Nanobody variants against a Bacillales DUF4259 protein

The target is a DUF4259 domain-containing protein from Bacillales, with the sequence: MGSWGKASLESDEGLDVLEALIKYVVDRESVKLKDLITHYRELGLLSEDPEEEDYLYDNTAIALAEIVCAYIENGKTKYEELSGLKEIVWETEELLELKQLVQQVLDNKGGERELYELREDDSDWMKHMENVIRILSKRI

The starting binder is a nanobody of 116 residues: QLQLVESGGGLVQAGGSMRLSCAASGTTGRLIWGWHRQAPGKQRELVAKIGIVFIEYDDSVKGRFTISRDNTKNTVYLQMNSLKVEDTAVYYCAARDVKSPLEDYWGQGTQVTVSS

Predicted complex (target, then binder):
């Protein structure tokens, strides 16, 4: 399964998201969320079809949301490799898009999301997912 | 359905080099790959992992081992340089389809023996 915590950043899929971000923001203090979403799609870590039921794409969306939540709450992540990135700039529309991608996993939209099926009995995961949505909603 | 076949093991003198290969058949899905090893009387341990973007190594092999892949051949490699007697183990290839988190697949293992 390649996961060691409740966060999507605490998984193999999360390592891909983190490494891709670290590489993308080399020598940048600021990035646009829109550009990050596009970049993850270009790498094949996120689907062009936002509703596609896919373990990789669902984890990517949640891991990106976890990073954005860290900027909303703390202005930074805990990852030293990202210490040069001072802000992520977003429009409300992009936060709403990201929230919807996370919410569809929590709701098991489509009925066959493997991440939901693996985690639905894990109350700590459910609370984490609800918390991610709550934090994103602060800026919508 | 997914089958992994390792090759490249054998006997090598300390300080030498060896390259392991692992080819996958039975799927065209995107894979996350790992090399693990098990020395006699020890637990199986991760040596290296490669995702779509990330690469991770155990501290004991950093700078000596390099994991890589060739997606056109559905194959992962482990280049092992500056081998030590402590590297003696059965090496196992592992893979997981990024779309199917419940199924880890393992090769049969290949023996690597480093003589002093």

The target site is largely helical. It combines acidic residues, including Asp12, Glu13, Asp16 and Glu19, with more hydrophobic ones such as Leu15, Leu45, Tyr55, Leu56 and Leu118. Numbering is sequential along each chain and follows no antibody scheme. All structures are computed, and each binding outcome is a prediction from a modeled interface, not a measurement. Each round is built on and compared with the running best, initially the starting binder.

Round 1 makes Ile55Pro in CDR2, where the isoleucine has no lasting contact with the target. This variant's predicted binding is far weaker than that of the running best. No reliable pose emerges; proline may distort the backbone beside the contacting part of CDR2.

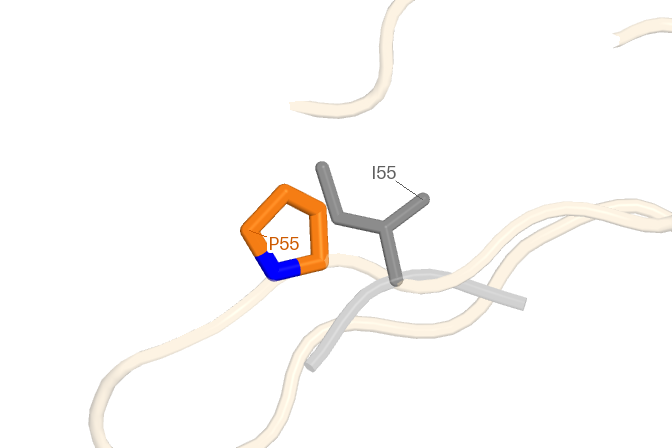
Ile55Pro is shown with the old side chain gray and the new one orange, with no target residue (blue in close-ups) near enough to draw. Each close-up shows one of several predicted models, with close polar atoms joined by dashes; some don't hold up in repeat predictions, and the text doesn't count them.

Round 2 makes Asp104Ile in CDR3, replacing an aspartate that only grazes target Met1. In terms of predicted binding, it is a large step backward. The variant cannot be placed with confidence, and so faint a contact does not explain the loss.

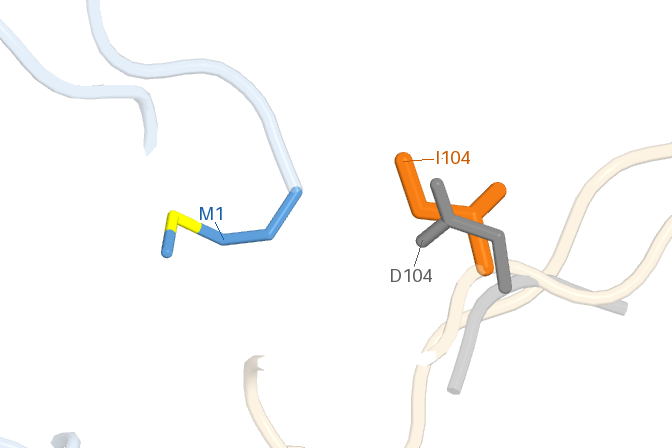
Asp104Ile is shown with target Met1.

Round 3 makes Val53Asn/Phe54Tyr in CDR2. Both original residues hydrogen-bond to target Asp16 through their backbones and lie against it and Glu19; the valine also meets target Ala20, and the phenylalanine Asp12 and Leu15. The modeled grip on the target loosens sharply. There is no dependable pose, but added polarity may suit this close packing poorly.

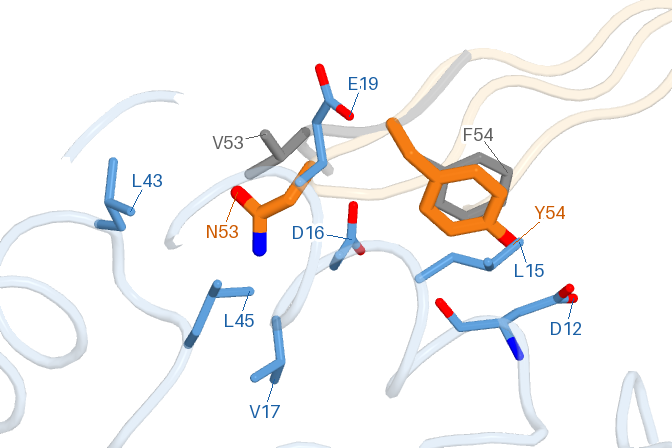
Val53Asn/Phe54Tyr is overlaid on the earlier pose, near target Asp12, Leu15, Asp16 and Glu19.

Round 4 makes Ile52Lys/Val53Ala, changing the same valine and an isoleucine that rests on target Leu45 and Leu56 while its backbone bonds to Asp16. The pair greatly lowers predicted affinity and leaves the binding mode uncertain. Charge beside the leucines, a smaller side chain at 53, or both could be responsible.

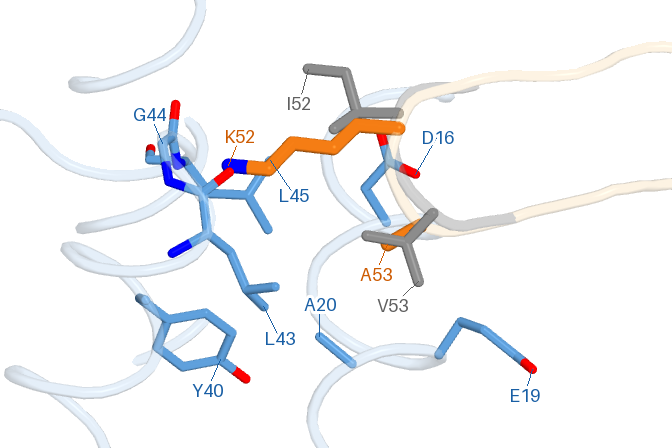
Ile52Lys/Val53Ala is overlaid on the earlier pose, near target Asp16, Glu19, Ala20 and Leu45.

Round 5 makes Phe54Trp/Pro101His. The phenylalanine lies along the target's acidic helix, and the CDR3 proline touches target Tyr55, Glu114 and Leu118. Introducing the pair lowers expected affinity. Tryptophan keeps the phenylalanine's partners, but histidine retains only Tyr55, and binder Val53 trades packing against target Asp16 and Ala20 for Lys23. Either lost CDR3 contact or a displaced CDR2 could account for the drop.

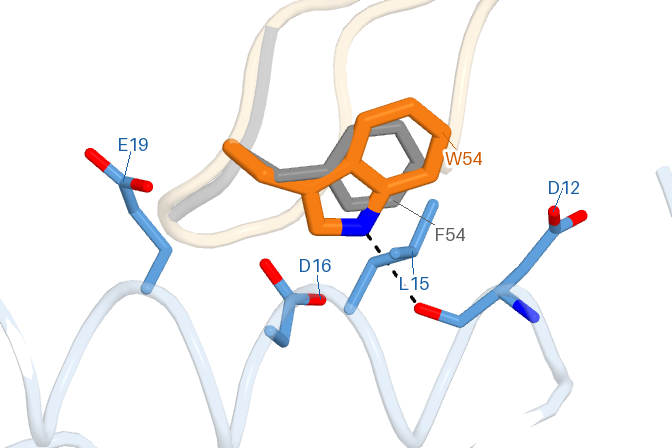
Phe54Trp is shown with target Asp12, Leu15, Asp16 and Glu19.

Round 6 tries Val53Asp/Leu102Arg, where the valine sits against target Asp16, Glu19 and Ala20 and the CDR3 leucine against Leu118. Binding drops steeply, per the model, and no trustworthy complex results. Aspartate is probably repelled by the acidic helix, though the arginine may also contribute.

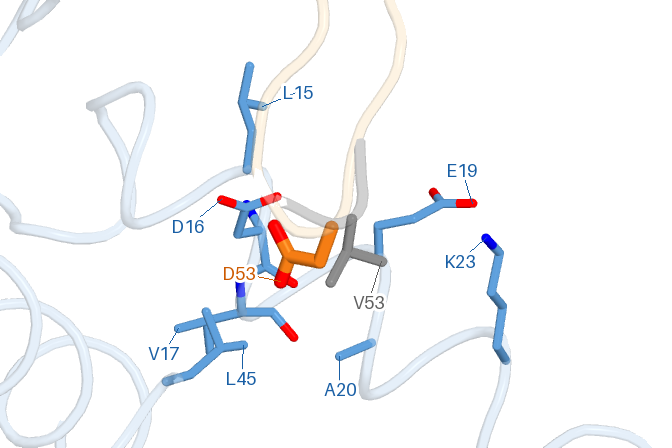
Val53Asp is overlaid on the earlier pose, near target Asp16, Glu19, Ala20 and Lys23.

Round 7 makes Ile52Leu/Val53Leu, at the residues covering target Leu45 and Leu56 and the helix around Ala20. This variant's predicted binding is stronger, and it becomes the running best. Both backbone bonds to target Asp16 persist. Binder Leu53 keeps the valine's partners, while Leu52 leans on Asp16 instead of the target leucines. The fit around Asp16 may improve, but neither replacement can be credited alone.

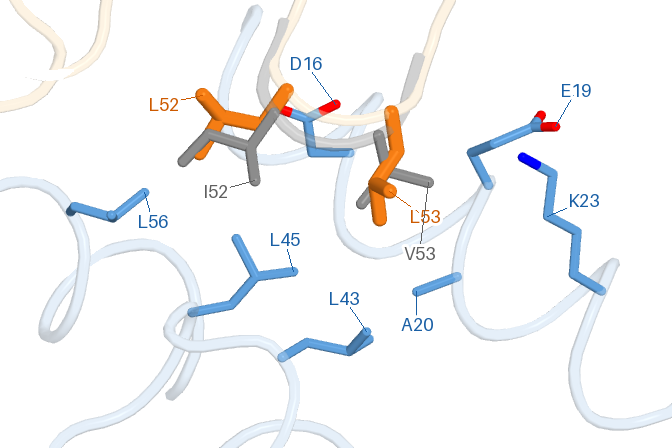
Ile52Leu/Val53Leu is shown with target Asp16, Glu19, Ala20, Leu45 and Leu56.

Round 8 makes Ile32Tyr in CDR1, where the isoleucine contacts target Met1 and Asp12. In terms of computed binding, this is an improvement, and it is carried forward. Tyrosine spreads over target Asp12, Glu13 and Asp16 and hydrogen-bonds to Asp16, while binder Leu52 gains contact with target Leu45. A broad ring with a hydrogen-bond donor appears to suit these carboxylates, outweighing some packing lost by binder Lys49, Leu53 and Lys99.

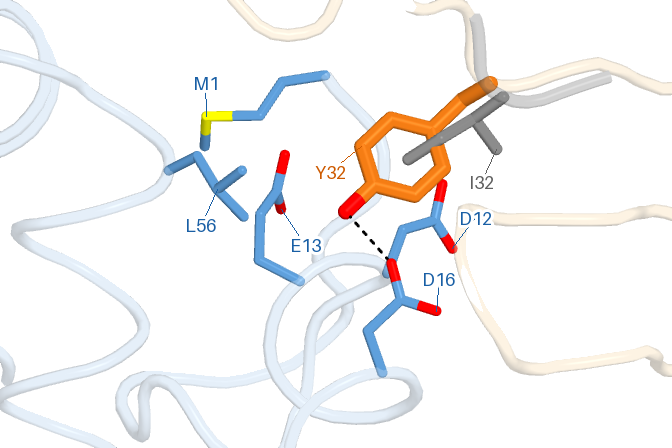
Ile32Tyr is shown with target Met1, Asp12, Glu13 and Asp16.

Round 9 makes Gly51Lys/Leu102Trp. The CDR2 glycine just brushes target Asp16, and the leucine meets target Leu118. The predicted grip loosens greatly, with no convincing pose. Both replacements add bulk, so crowding at either place is plausible.

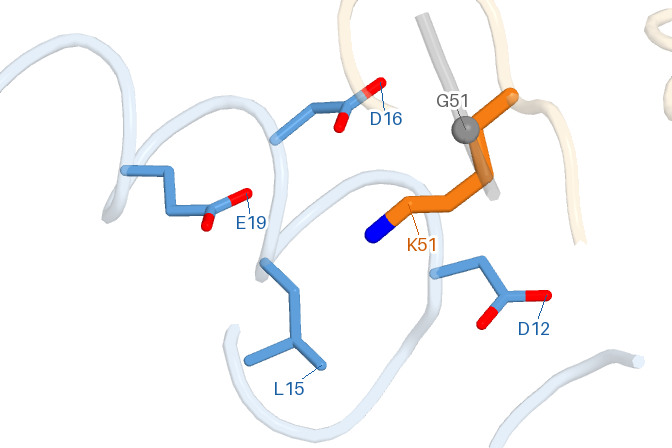
Gly51Lys is shown with target Asp12, Leu15, Asp16 and Glu19.

Round 10 makes Leu53Val/Val98Thr. The leucine touches target Glu19 and Ala20 and bonds to Asp16 through its backbone; the CDR3 valine skims target Tyr55 and Leu56. The pair raises modeled affinity and gives the new running best. The restored Val53 adds packing against Asp16, while Thr98 only grazes Leu56. Binder Leu52, Phe54 and Leu102 pick up target Leu56, Glu19 and Tyr55 respectively, though binder Pro101 loses Leu118. Better seating of both loops may explain the gain, which cannot be assigned to one replacement.

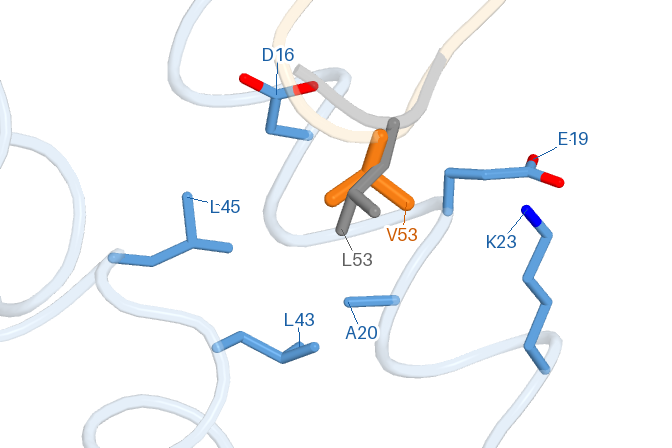
Leu53Val is shown with target Asp16, Glu19 and Ala20.

Round 11 makes Trp33Val/Ala95Asn, in CDR1 and CDR3, at residues that scarcely reach target Met1. Introducing them lowers predicted affinity. Neither new residue holds a contact, and binder Leu102 leaves target Tyr55. The cost may be indirect, through altered support for the loops.

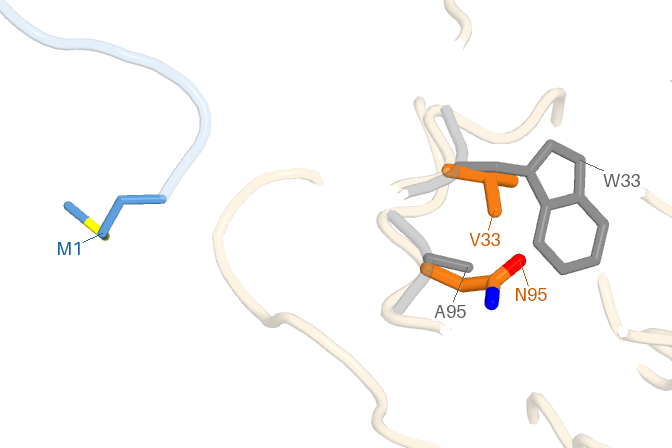
Trp33Val/Ala95Asn is shown with target Met1.

Round 12 tries Arg96Phe in CDR3. The arginine forms salt bridges with target Asp12 and Glu13 in the starting binder, but only brushes Met1 and Gly2 in the running best. Binding drops, per the model. Phenylalanine contacts target Met1, Glu13 and Tyr55, and binder Arg30 and Thr98 gain packing, while Leu102 loses Tyr55. Removing positive charge near an acidic surface may cost more than the added contacts return.

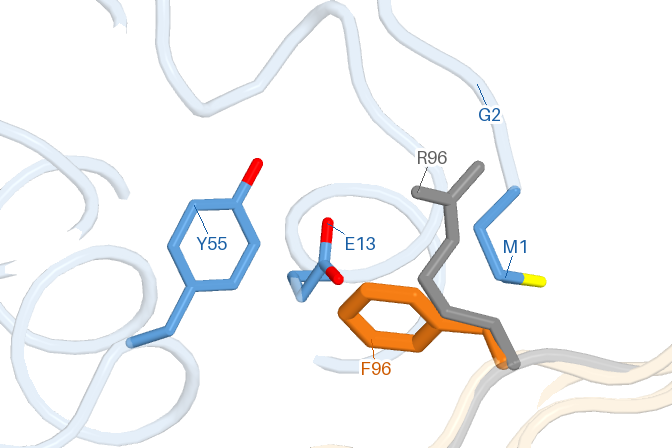
Arg96Phe is shown with target Met1, Gly2, Glu13 and Tyr55.

Round 13 makes Lys49Tyr/Phe54Tyr in CDR2. The lysine forms a salt bridge with target Asp12, and the phenylalanine spans Asp12, Leu15, Asp16 and Glu19. This variant is expected to bind more weakly than the running best. Tyr49 hydrogen-bonds to Asp12 and touches it and Leu15, while Tyr54 stops packing against Asp12 and Asp16. The lost charge pair and the reduced ring contact are both possible causes.

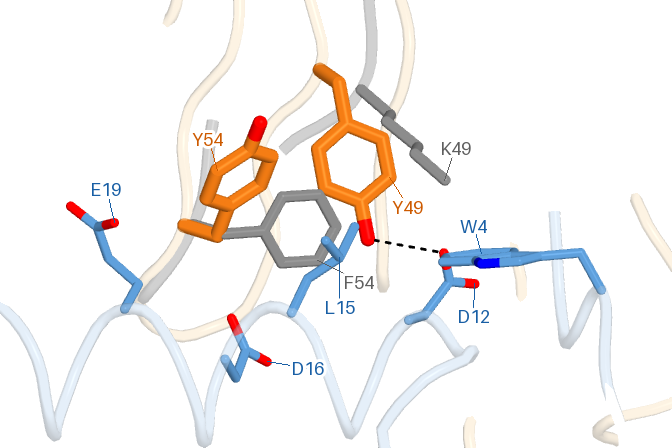
Lys49Tyr/Phe54Tyr is shown with target Asp12, Leu15, Asp16 and Glu19.

Round 14 makes Tyr32Asp/Glu56Ile. The tyrosine covers target Asp12, Glu13 and Asp16, whereas the CDR2 glutamate hardly meets target Leu15. In terms of predicted binding, this is a major step backward. Binder Ile56 remains marginal, but Asp32 sits close to those acids, making repulsion a likely contributor. Binder Arg30 also exchanges its bond to the target Gly44 backbone for a salt bridge with target Asp54, and binder Leu102 loses target Tyr55.

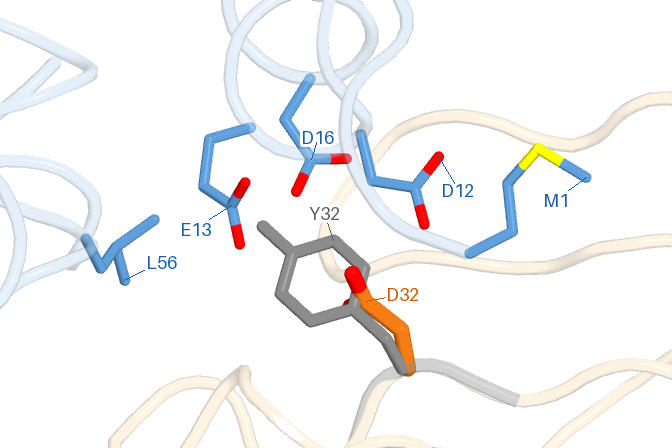
Tyr32Asp is shown with target Asp12, Glu13 and Asp16.

Round 15 makes Tyr32Lys, replacing the same ring and its hydrogen bond to target Asp16. The computed grip loosens greatly, even though lysine forms a salt bridge with target Glu13. Complementary charge apparently cannot stand in for the tyrosine's packing and hydrogen bond.

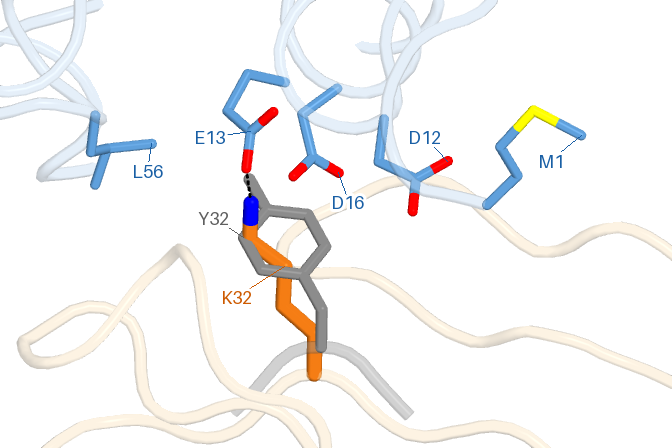
Tyr32Lys is shown with target Asp12, Glu13 and Asp16.

Round 16 makes Phe54Leu, where the ring lies across target Asp12, Leu15, Asp16 and Glu19. The replacement sharply lowers predicted affinity. Leucine keeps the backbone bond to Asp16, but its side chain reaches only Leu15 and Glu19. This suggests that the ring's size and flat shape matter beyond simple hydrophobicity.

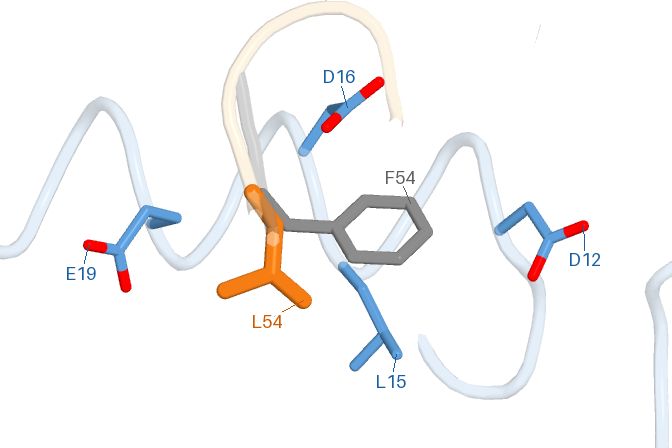
Phe54Leu is shown with target Asp12, Leu15, Asp16 and Glu19.

Round 17 makes Tyr32Met/Thr98Ser, changing the tyrosine on the target's acidic cluster and a threonine that skims target Leu56. Introducing the pair greatly lowers modeled affinity. Methionine touches target Asp12 and Glu13 but misses Asp16, serine holds no contact, and binder Leu102 loses target Tyr55. Losing Asp16 fits the other results at position 32, although serine may share the cost.

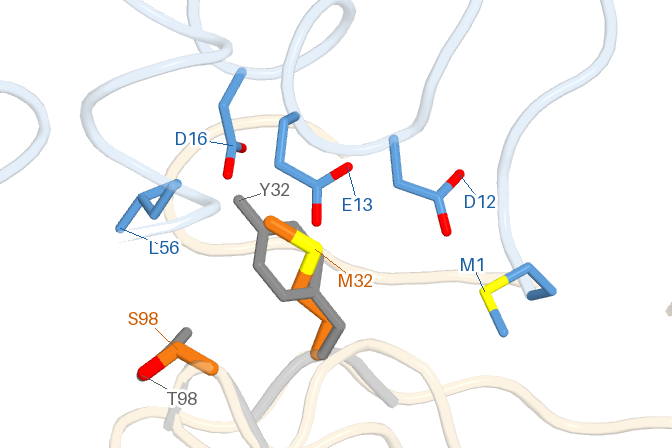
Tyr32Met/Thr98Ser is shown with target Asp12, Glu13, Asp16 and Leu56.

The best design overall comes from round 10 and differs from the start by Ile32Tyr/Ile52Leu/Val98Thr. Its interface is modeled with confidence, and its predicted binding is far stronger than the starting binder's. Its sequence is: QLQLVESGGGLVQAGGSMRLSCAASGTTGRLYWGWHRQAPGKQRELVAKIGLVFIEYDDSVKGRFTISRDNTKNTVYLQMNSLKVEDTAVYYCAARDTKSPLEDYWGQGTQVTVSS

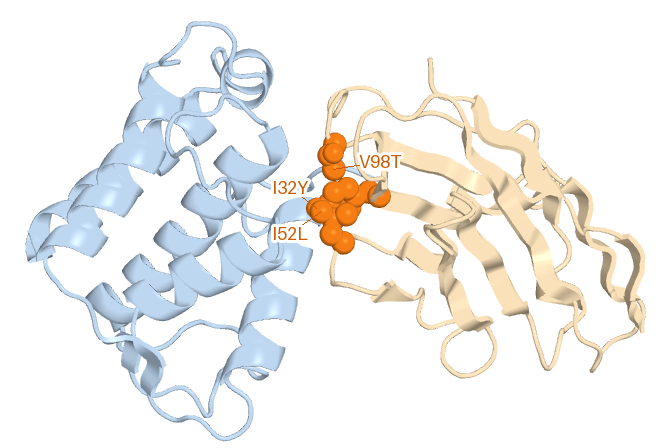
The final complex is shown with the target pale blue, the binder pale orange and the side chains that differ from the start as orange spheres.

The predictions favor a binder centered on target Asp16, holding it with the backbone of binder residues 52 to 54 and a tyrosine at 32. They prefer aliphatic side chains at 52 and 53 and phenylalanine at 54. Around this core, the best design pairs binder Lys49 and Lys99 with target Asp12 and Asp54, bonds binder Arg30 to the target Gly44 backbone, and retains Arg96. Binder Pro101 and Leu102 together cover target Tyr55, Glu114 and Leu118.

The clearest replacements to avoid are lysine at 32, leucine at 54, proline at 55, phenylalanine at 96 and isoleucine at 104. Paired replacements also argue, less directly, against acids facing the acidic helix, polar residues at 52 and 53, and bulk at 51. In these models, an extra contact or an opposite charge does not ensure a gain, and residues that hardly reach the target can still matter greatly.